# Shaping a nanobody against ribosomal protein L7Ae-like

The target is the L7Ae-like protein from Bacillales: MSYEKVKQAKHLSIGLKQTLKAIEQNLAQEIIIAKDADKRLTSKVIQFGAEKNLIVTYVDSMKQLGKASGIEVGAAAVAILKD

The starting binder is a nanobody (VHH): QVQLQESGGGLVQPGGSLRLSCAASGSLGPIVTSGWYRQTPGNQRELVATISSGGTLRYADSLKGRFTISRENAENTVYLQMNSLKPEDTAIYYCKYLTRATPIIYTVYWGQGTQVTVSS

Predicted starting complex, target first:
Amino acid sequence: MSYEKVKQAKHLSIGLKQTLKAIEQNLAQEIIIAKDADKRLTSKVIQFGAEKNLIVTYVDSMKQLGKASGIEVGAAAVAILKD
Amino acid sequence: QVQLQESGGGLVQPGGSLRLSCAASGSLGPIVTSGWYRQTPGNQRELVATISSGGTLRYADSLKGRFTISRENAENTVYLQMNSLKPEDTAIYYCKYLTRATPIIYTVYWGQGTQVTVSS
């Protein structure tokens, strides 16, 4: 279901930097993290998501997360944004 | 308000051809990727083809050269040429635009879908 949520989302931030900025700006409602991403890179996004009490969901693959988001490359993190 | 208008679907015999078009109207913003997906009852939408703003094409492996995606420059219109159609190509076809609304926000637009039926 987690990839399907991303596929169905109307507004997204795609990528680590964009996801972090979306969290900082209170735009995110849920954070999707790829488990095969380097944890050193994703740890800050996970931390900021937890501090904001956001839903944090894990998926298996950066490649599949990028595809679900509609981009041609993998994504370590994606934010599903508030309407 | 952005709207997508799909056309070109319908009923066709096996081996036939159809050309789908999807015109976007309204303030769409910079396009990142546009493309076509399809869905059969009881299944998730699956990729058919995409074209990036830089011109990179991607096709589902199963199509093997039967379908061609293209885009009109400056027209916000994406096309899917479908040749050598088979009954298994029967589905609702949806166009999709992925756009960049701001530096951190991507917005997804879906068409309402157009039925393609390939009957023996």
């Amino acid at each position: 279901m987690s990839y399907e949520k991303v596929k169905q989302a109307k507004h997204l931030s795609i990528g680590l930097k964009q996801t972090l900025k979306a969290i900082e700006q209170n735009l995110a409602q849920e954070i999707i993290i790829a488990k095969d991403a380097d944890k050193r890179l994703t740890s800050k996004v996970i931390q900021f998501g937890a501090e904001k009490n956001l839903i944090v969901t894990y998926v298996d693959s950066m490649k599949q997360l990028g595809k679900a988001s509609g981009i041609e490359v993998g994504a370590a993190a994606v934010a599903i944004l508030k309407d | 308000q952005v709207q997508l208008q799909e056309s070109g679907g319908g009923l066709v015999q096996p081996g036939g051809s159809l050309r789908l078009s999807c015109a976007a109207s309204g303030s769409l913003g910079p396009i990142v990727t546009s493309g076509w997906y399809r869905q059969t009852p009881g299944n998730q939408r699956e990729l058919v083809a995409t074209i990036s703003s830089g011109g990179t094409l991607r096709y589902a492996d199963s199509l093997k050269g039967r379908f061609t995606i293209s885009r009109e420059n400056a027209e916000n219109t994406v096309y899917l040429q479908m040749n050598s159609l088979k009954p298994e190509d029967t589905a609702i076809y949806y166009c999709k635009y992925l756009t960049r609304a701001t530096p951190i926000i991507y917005t997804v637009y879906w068409g309402q879908g157009t039925q393609v039926t390939v009957s023996s």

The site includes a target strand running from His11 to Ile14, nearby helices and a loop around Gly70. The binder's third variable loop, CDR3, lies along the strand, while CDR1 and CDR2 reach the Gly70 loop. Numbering is sequential along each chain, not by an antibody scheme.

Every structure and change in binding here is predicted, with nothing measured. Each step makes one or more replacements in the working design, the best binder so far, and is compared with it.

## CDR3 and the neighboring loops

What happens with Ile104Leu, Ile105Val and Thr107Ser? Both isoleucines touch target Leu27, and Thr107 rests against target Lys10 and His11. The variant comes out behind in the prediction. Those packing contacts disappear, though Ser107 still hydrogen-bonds to target His11, suggesting a looser fit.

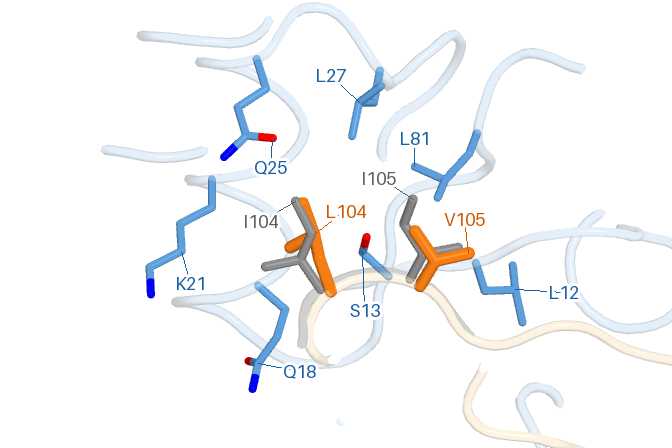
Ile104Leu and Ile105Val near target Lys21, Leu27 and Leu81, with old side chains gray, new ones orange and target residues blue. Dashes in these pictures mark polar contacts in a single prediction; a bond that most other predictions lack is treated as absent in the text.

How do Gly29Ala, Val32Ile and Thr56Val fare? The first two positions have no stable target contact, and Thr56 in CDR2 grazes target Glu72. The calculation favors the trio, which enters the working design. Val56 now packs against target Glu72, a plausible contributor, although the CDR1 replacements could help indirectly.

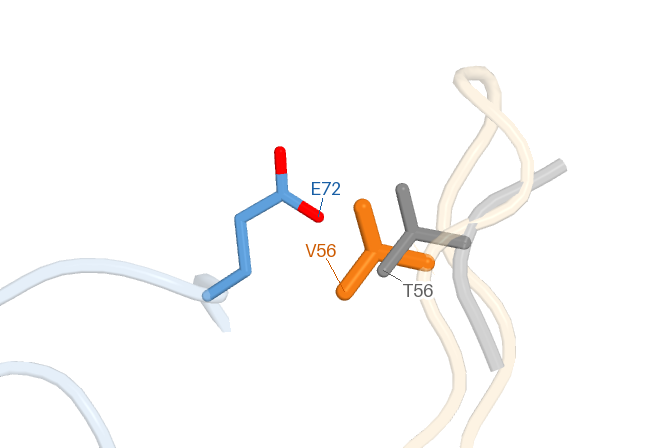
Thr56Val beside target Glu72.

What does Ile105Phe do? Ile105 sits against target Leu27 and Leu81. This step is predicted to destabilize the complex greatly. No reliable binding arrangement emerges, perhaps because the ring is too bulky for this hydrophobic patch.

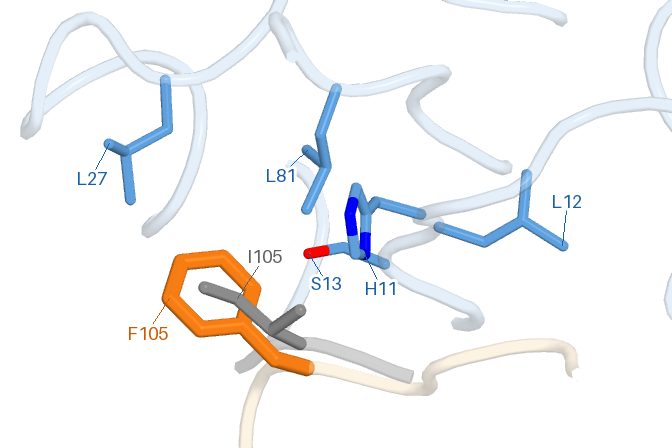
Ile105Phe near target Leu27 and Leu81.

And Ile104Gln, next door? Ile104 now lies against target Lys21 and Ala22, with its backbone hydrogen-bonded to target Ser13. The calculation strongly disfavors glutamine and cannot place the binder with confidence. A polar amide probably suits this helix surface less than a branched hydrocarbon does.

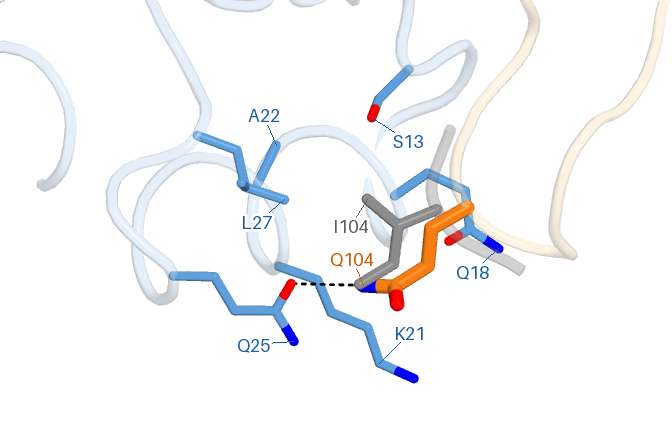
Ile104Gln near target Ser13, Lys21 and Ala22.

What follows from Leu98Ala, Arg100Glu and Tyr109Lys? Leu98 covers target Gly70, while Arg100 and Tyr109 brush target Gln18 and Lys10, respectively. The variant falls far behind in the prediction, with its position on the target uncertain. Reduced packing or altered charge could be responsible.

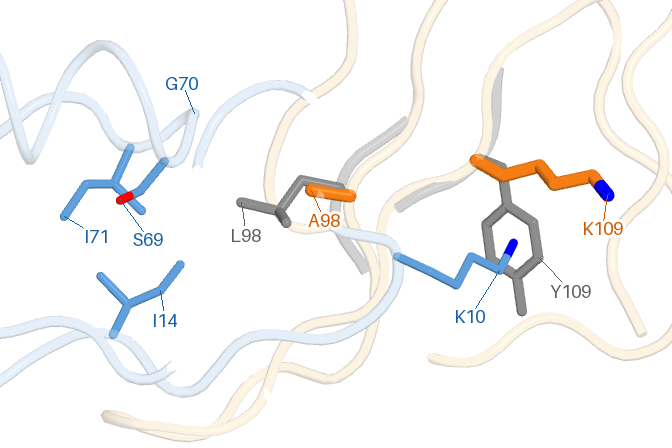
Leu98Ala and Tyr109Lys, laid onto the earlier design's pose, near target Gly70 and Lys10.

## Along the target strand

How does Val108Leu play out? Val108 packs against target Lys10 and hydrogen-bonds to it through the binder's backbone. Leucine is disfavored by the calculation. The bond between backbones survives, but another bond to target Lys10 goes and packing shifts to target Leu12. The longer side chain may disturb the local alignment.

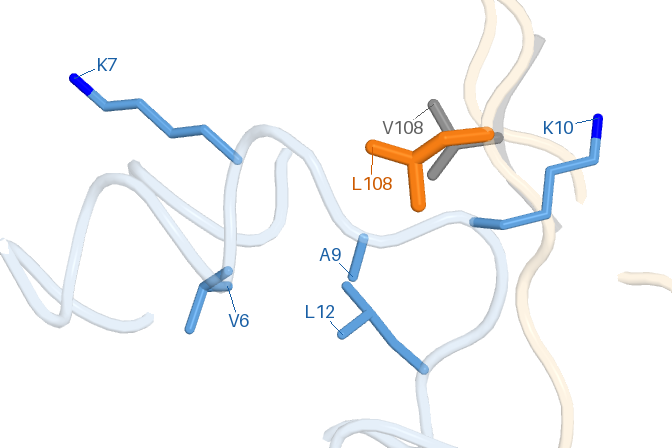
Val108Leu near target Lys10 and Leu12.

What about Tyr106Phe, Thr107Asn and Tyr109Phe? Tyr106 lies on target Leu12 and Ile14, Thr107 on target Lys10 and His11, and Tyr109 just reaches that lysine. Together, the replacements are predicted to be strongly destabilizing. Phe106 keeps the tyrosine's contacts, but Asn107 loses its packing, Phe109 makes no lasting contact and binder Val108 loses a hydrogen bond. A looser hold around target Lys10 is the likely cost.

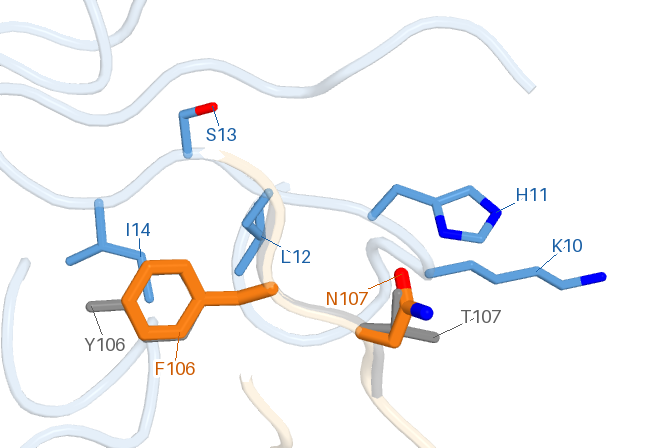
Tyr106Phe and Thr107Asn along target Lys10 to Ile14.

Where do Ser34Met, Ala101Pro and Val108Thr lead? Of the old residues, only Val108 steadily engages the target, at Lys10. This set comes out ahead in the prediction and is carried forward. Thr108 keeps the backbone hydrogen bonds, binder Tyr109 settles against target Lys10, and the backbone of binder Arg45 bonds to target Lys7. Met34 and Pro101 form no stable contacts but might support the loops, so credit remains shared.

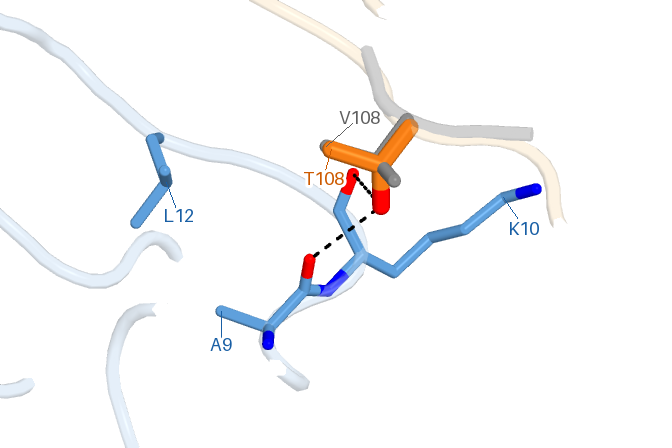
Val108Thr near target Ala9, Lys10 and Leu12.

## Between the Gly70 loop and the Gln18 helix

What is the effect of Arg58Ser, Ile105Tyr and Tyr106Gly? Arg58 now leans on target Lys67, Ile105 on target Leu81, and Tyr106 on target Leu12 and Ile14. The calculation heavily disfavors the combination and finds no dependable pose. Crowding at 105 and the missing ring at 106 are both plausible causes.

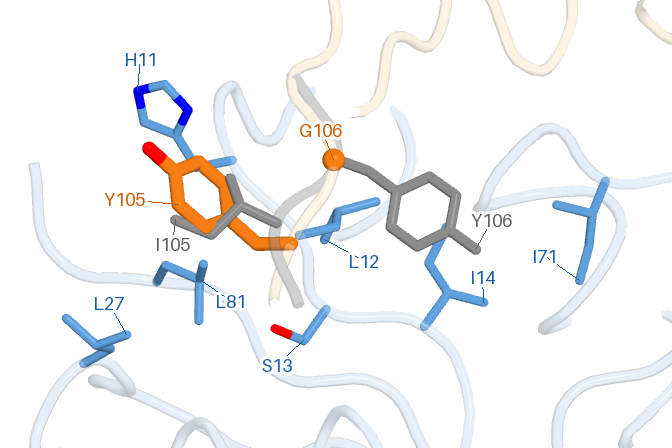
Tyr106Gly and Ile105Tyr near target Leu12, Ile14 and Leu81.

How does the complex respond to Arg100Tyr, Ile104Arg and Tyr109Ile? Arg100 skims target Gln18, Ile104 meets target Lys21 and Ala22, and Tyr109 rests on target Lys10. A large destabilization is predicted, and the binding geometry is unresolved. One suspect is the positive charge of Arg104 beside target Lys21.

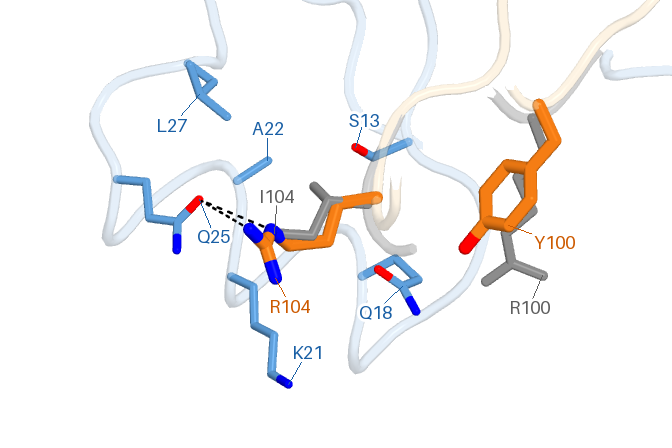
Ile104Arg and Arg100Tyr near target Gln18, Lys21 and Ala22.

What comes of Thr33Ser, Leu98Lys and Ile105Thr? Thr33 hydrogen-bonds to the backbone of target Gly70, Leu98 covers that glycine, and Ile105 touches target Leu81. The prediction puts this variant far behind. Lys98 gains a bond to the backbone of target Ser69, but Ser33 disengages, and binder Arg45, Arg58 and Thr108 lose contacts. The new bond apparently cannot offset these losses.

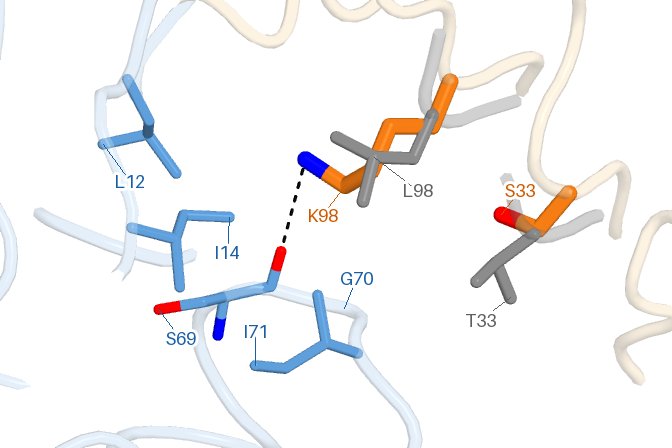
Leu98Lys and Thr33Ser near target Ser69 and Gly70.

What if the replacements are Arg58Leu, Arg100Leu and Tyr109Leu? The old residues touch target Lys67, Gln18 (faintly) and Lys10, respectively. This step is strongly disfavored by the calculation. Leu58 hardly reaches its partner, the other leucines lose theirs, and binder Ile104 shifts from target Ala22 to Gln18. Leucine may be too short at these positions.

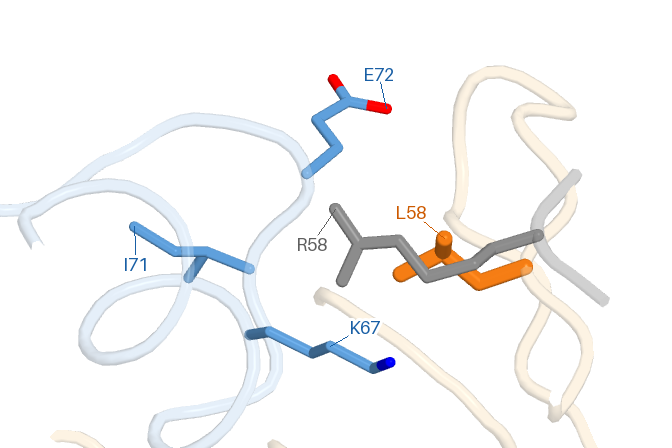
Arg58Leu near target Lys67, Ile71 and Glu72.

How does Pro103Val compare? Pro103 has only glancing contact with target Gln18. The prediction is essentially level, and the working design keeps proline. Valine makes the same marginal contact, which probably explains the tie.

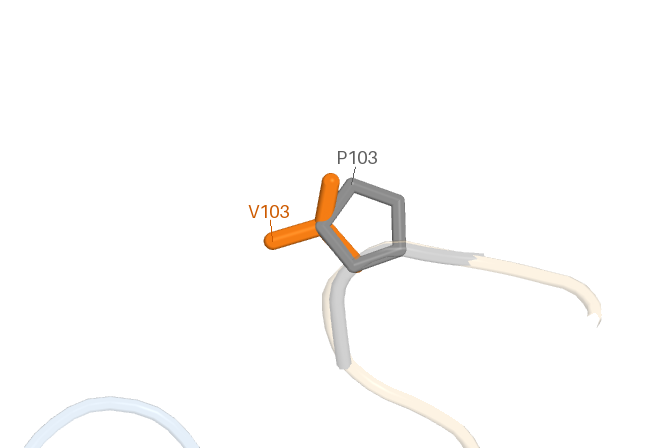
Pro103Val, with no target residue close enough to be drawn.

What do Thr33Arg, Ile105Thr and Tyr106Ser bring? Thr33 bonds to target Gly70, while Ile105 and Tyr106 cover target Leu81, Leu12 and Ile14. They are predicted to destabilize the complex severely, leaving no trustworthy pose. Small polar residues probably cover the hydrophobic surface poorly, and arginine may crowd the target loop.

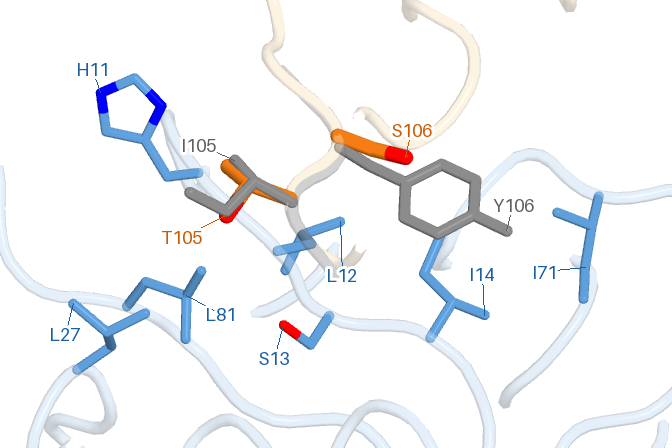
Tyr106Ser and Ile105Thr near target Leu12, Ile14 and Leu81.

And Arg100Pro, Tyr106Arg and Tyr109Leu? Arg100 grazes target Gln18, Tyr106 pairs with the target strand at Leu12, and Tyr109 contacts target Lys10. The variant trails far behind in the prediction and cannot be placed reliably. Arg106 would bring charge to a nonpolar patch, and proline could distort CDR3.

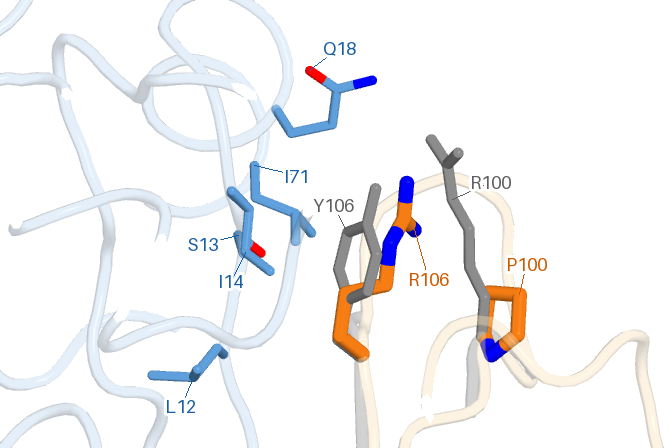
Tyr106Arg and Arg100Pro near target Leu12, Ile14 and Gln18.

## Around target Lys7 and Lys10

What does Lys96Glu change? Lys96 hydrogen-bonds to the backbone of target Lys7. The calculation strongly disfavors the charge reversal. Glu96 forms a salt bridge with that lysine, but the original bond is gone, as is the one from binder Arg45. Glutamate cannot donate a hydrogen bond to a backbone carbonyl, and the salt bridge seems a poor exchange.

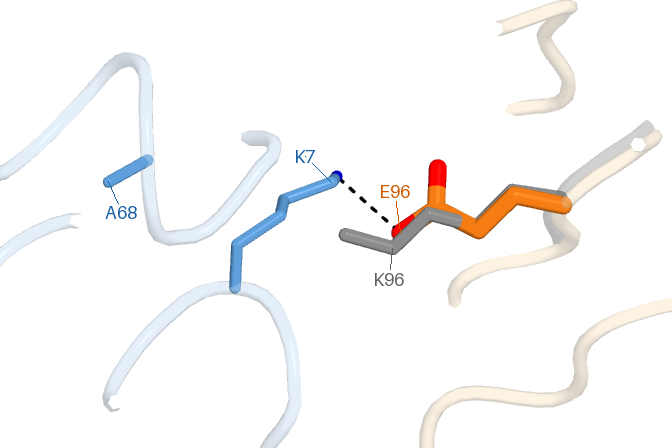
Lys96Glu near target Lys7 and Ala68.

How does Tyr109Val fare? The tyrosine lies against target Lys10. Valine is predicted to destabilize the complex. It makes no persistent contact, and binder Arg45 loses its bond to target Lys7. The ring probably provides the reach needed to meet the lysine's hydrocarbon chain.

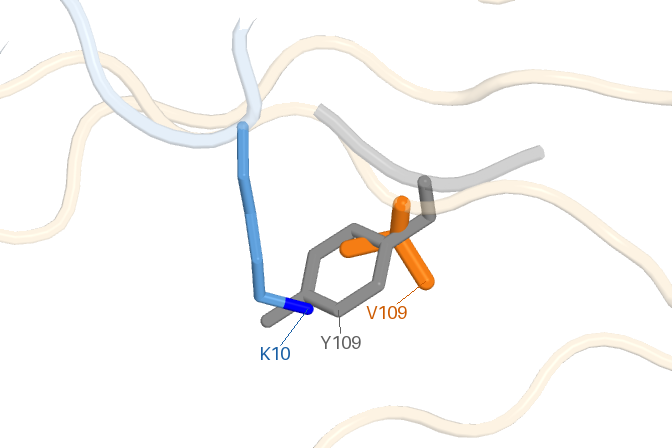
Tyr109Val beside target Lys10.

What happens with Thr108Ser? Thr108 holds target Lys10 through backbone hydrogen bonds. Serine is predicted to stabilize the complex and joins the working design. It keeps those bonds and adds one to the backbone of target Ala9, perhaps because the hydroxyl orients more freely without threonine's methyl group.

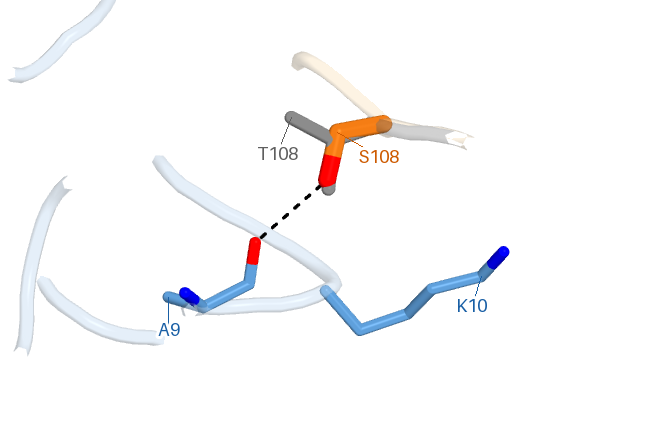
Thr108Ser beside target Ala9 and Lys10.

## The whole interface

The best design carries Gly29Ala, Val32Ile, Ser34Met, Thr56Val, Ala101Pro and Val108Ser. It comes out far ahead of the start in the prediction, with a confidently modelled interface.

Its sequence is: QVQLQESGGGLVQPGGSLRLSCAASGSLAPIITMGWYRQTPGNQRELVATISSGGVLRYADSLKGRFTISRENAENTVYLQMNSLKPEDTAIYYCKYLTRPTPIIYTSYWGQGTQVTVSS

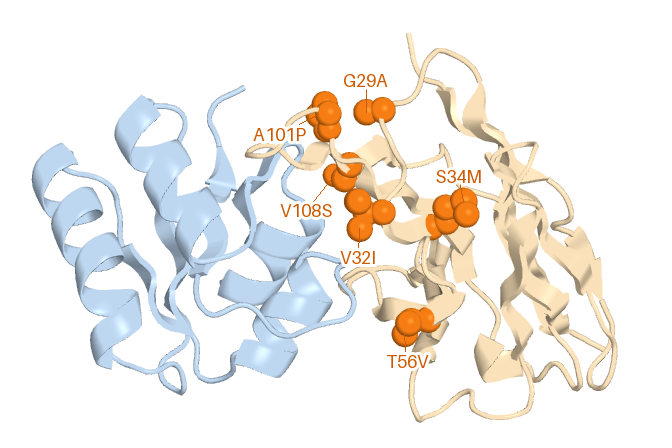
The final complex, with the target pale blue, the binder pale orange and side chains that differ from the start as orange spheres.

Against this target, the predictions favor a CDR3 whose backbone pairs with target Leu12 and Lys10 through binder positions 106 and 108. Around that pairing, they favor branched hydrophobic residues at Ile104 and Ile105, a ring at 106 over target Ile14, Thr107 against target His11 and Tyr109 against target Lys10. Position 108 does best with a small hydroxyl side chain, and 96 with a lysine reaching the backbone of target Lys7.

In and beside the target's Gly70 loop, the favored binder uses Thr33 and Arg58 for backbone hydrogen bonds to the target, and nonpolar Val56 and Leu98 for packing. These positions, like 106 and 107, change only in combinations, so their individual preferences are less certain.

The predictions argue most directly against a polar amide at 104, an aromatic ring at 105, leucine at 108, a short side chain at 109 and an acid at 96, even one that makes a salt bridge.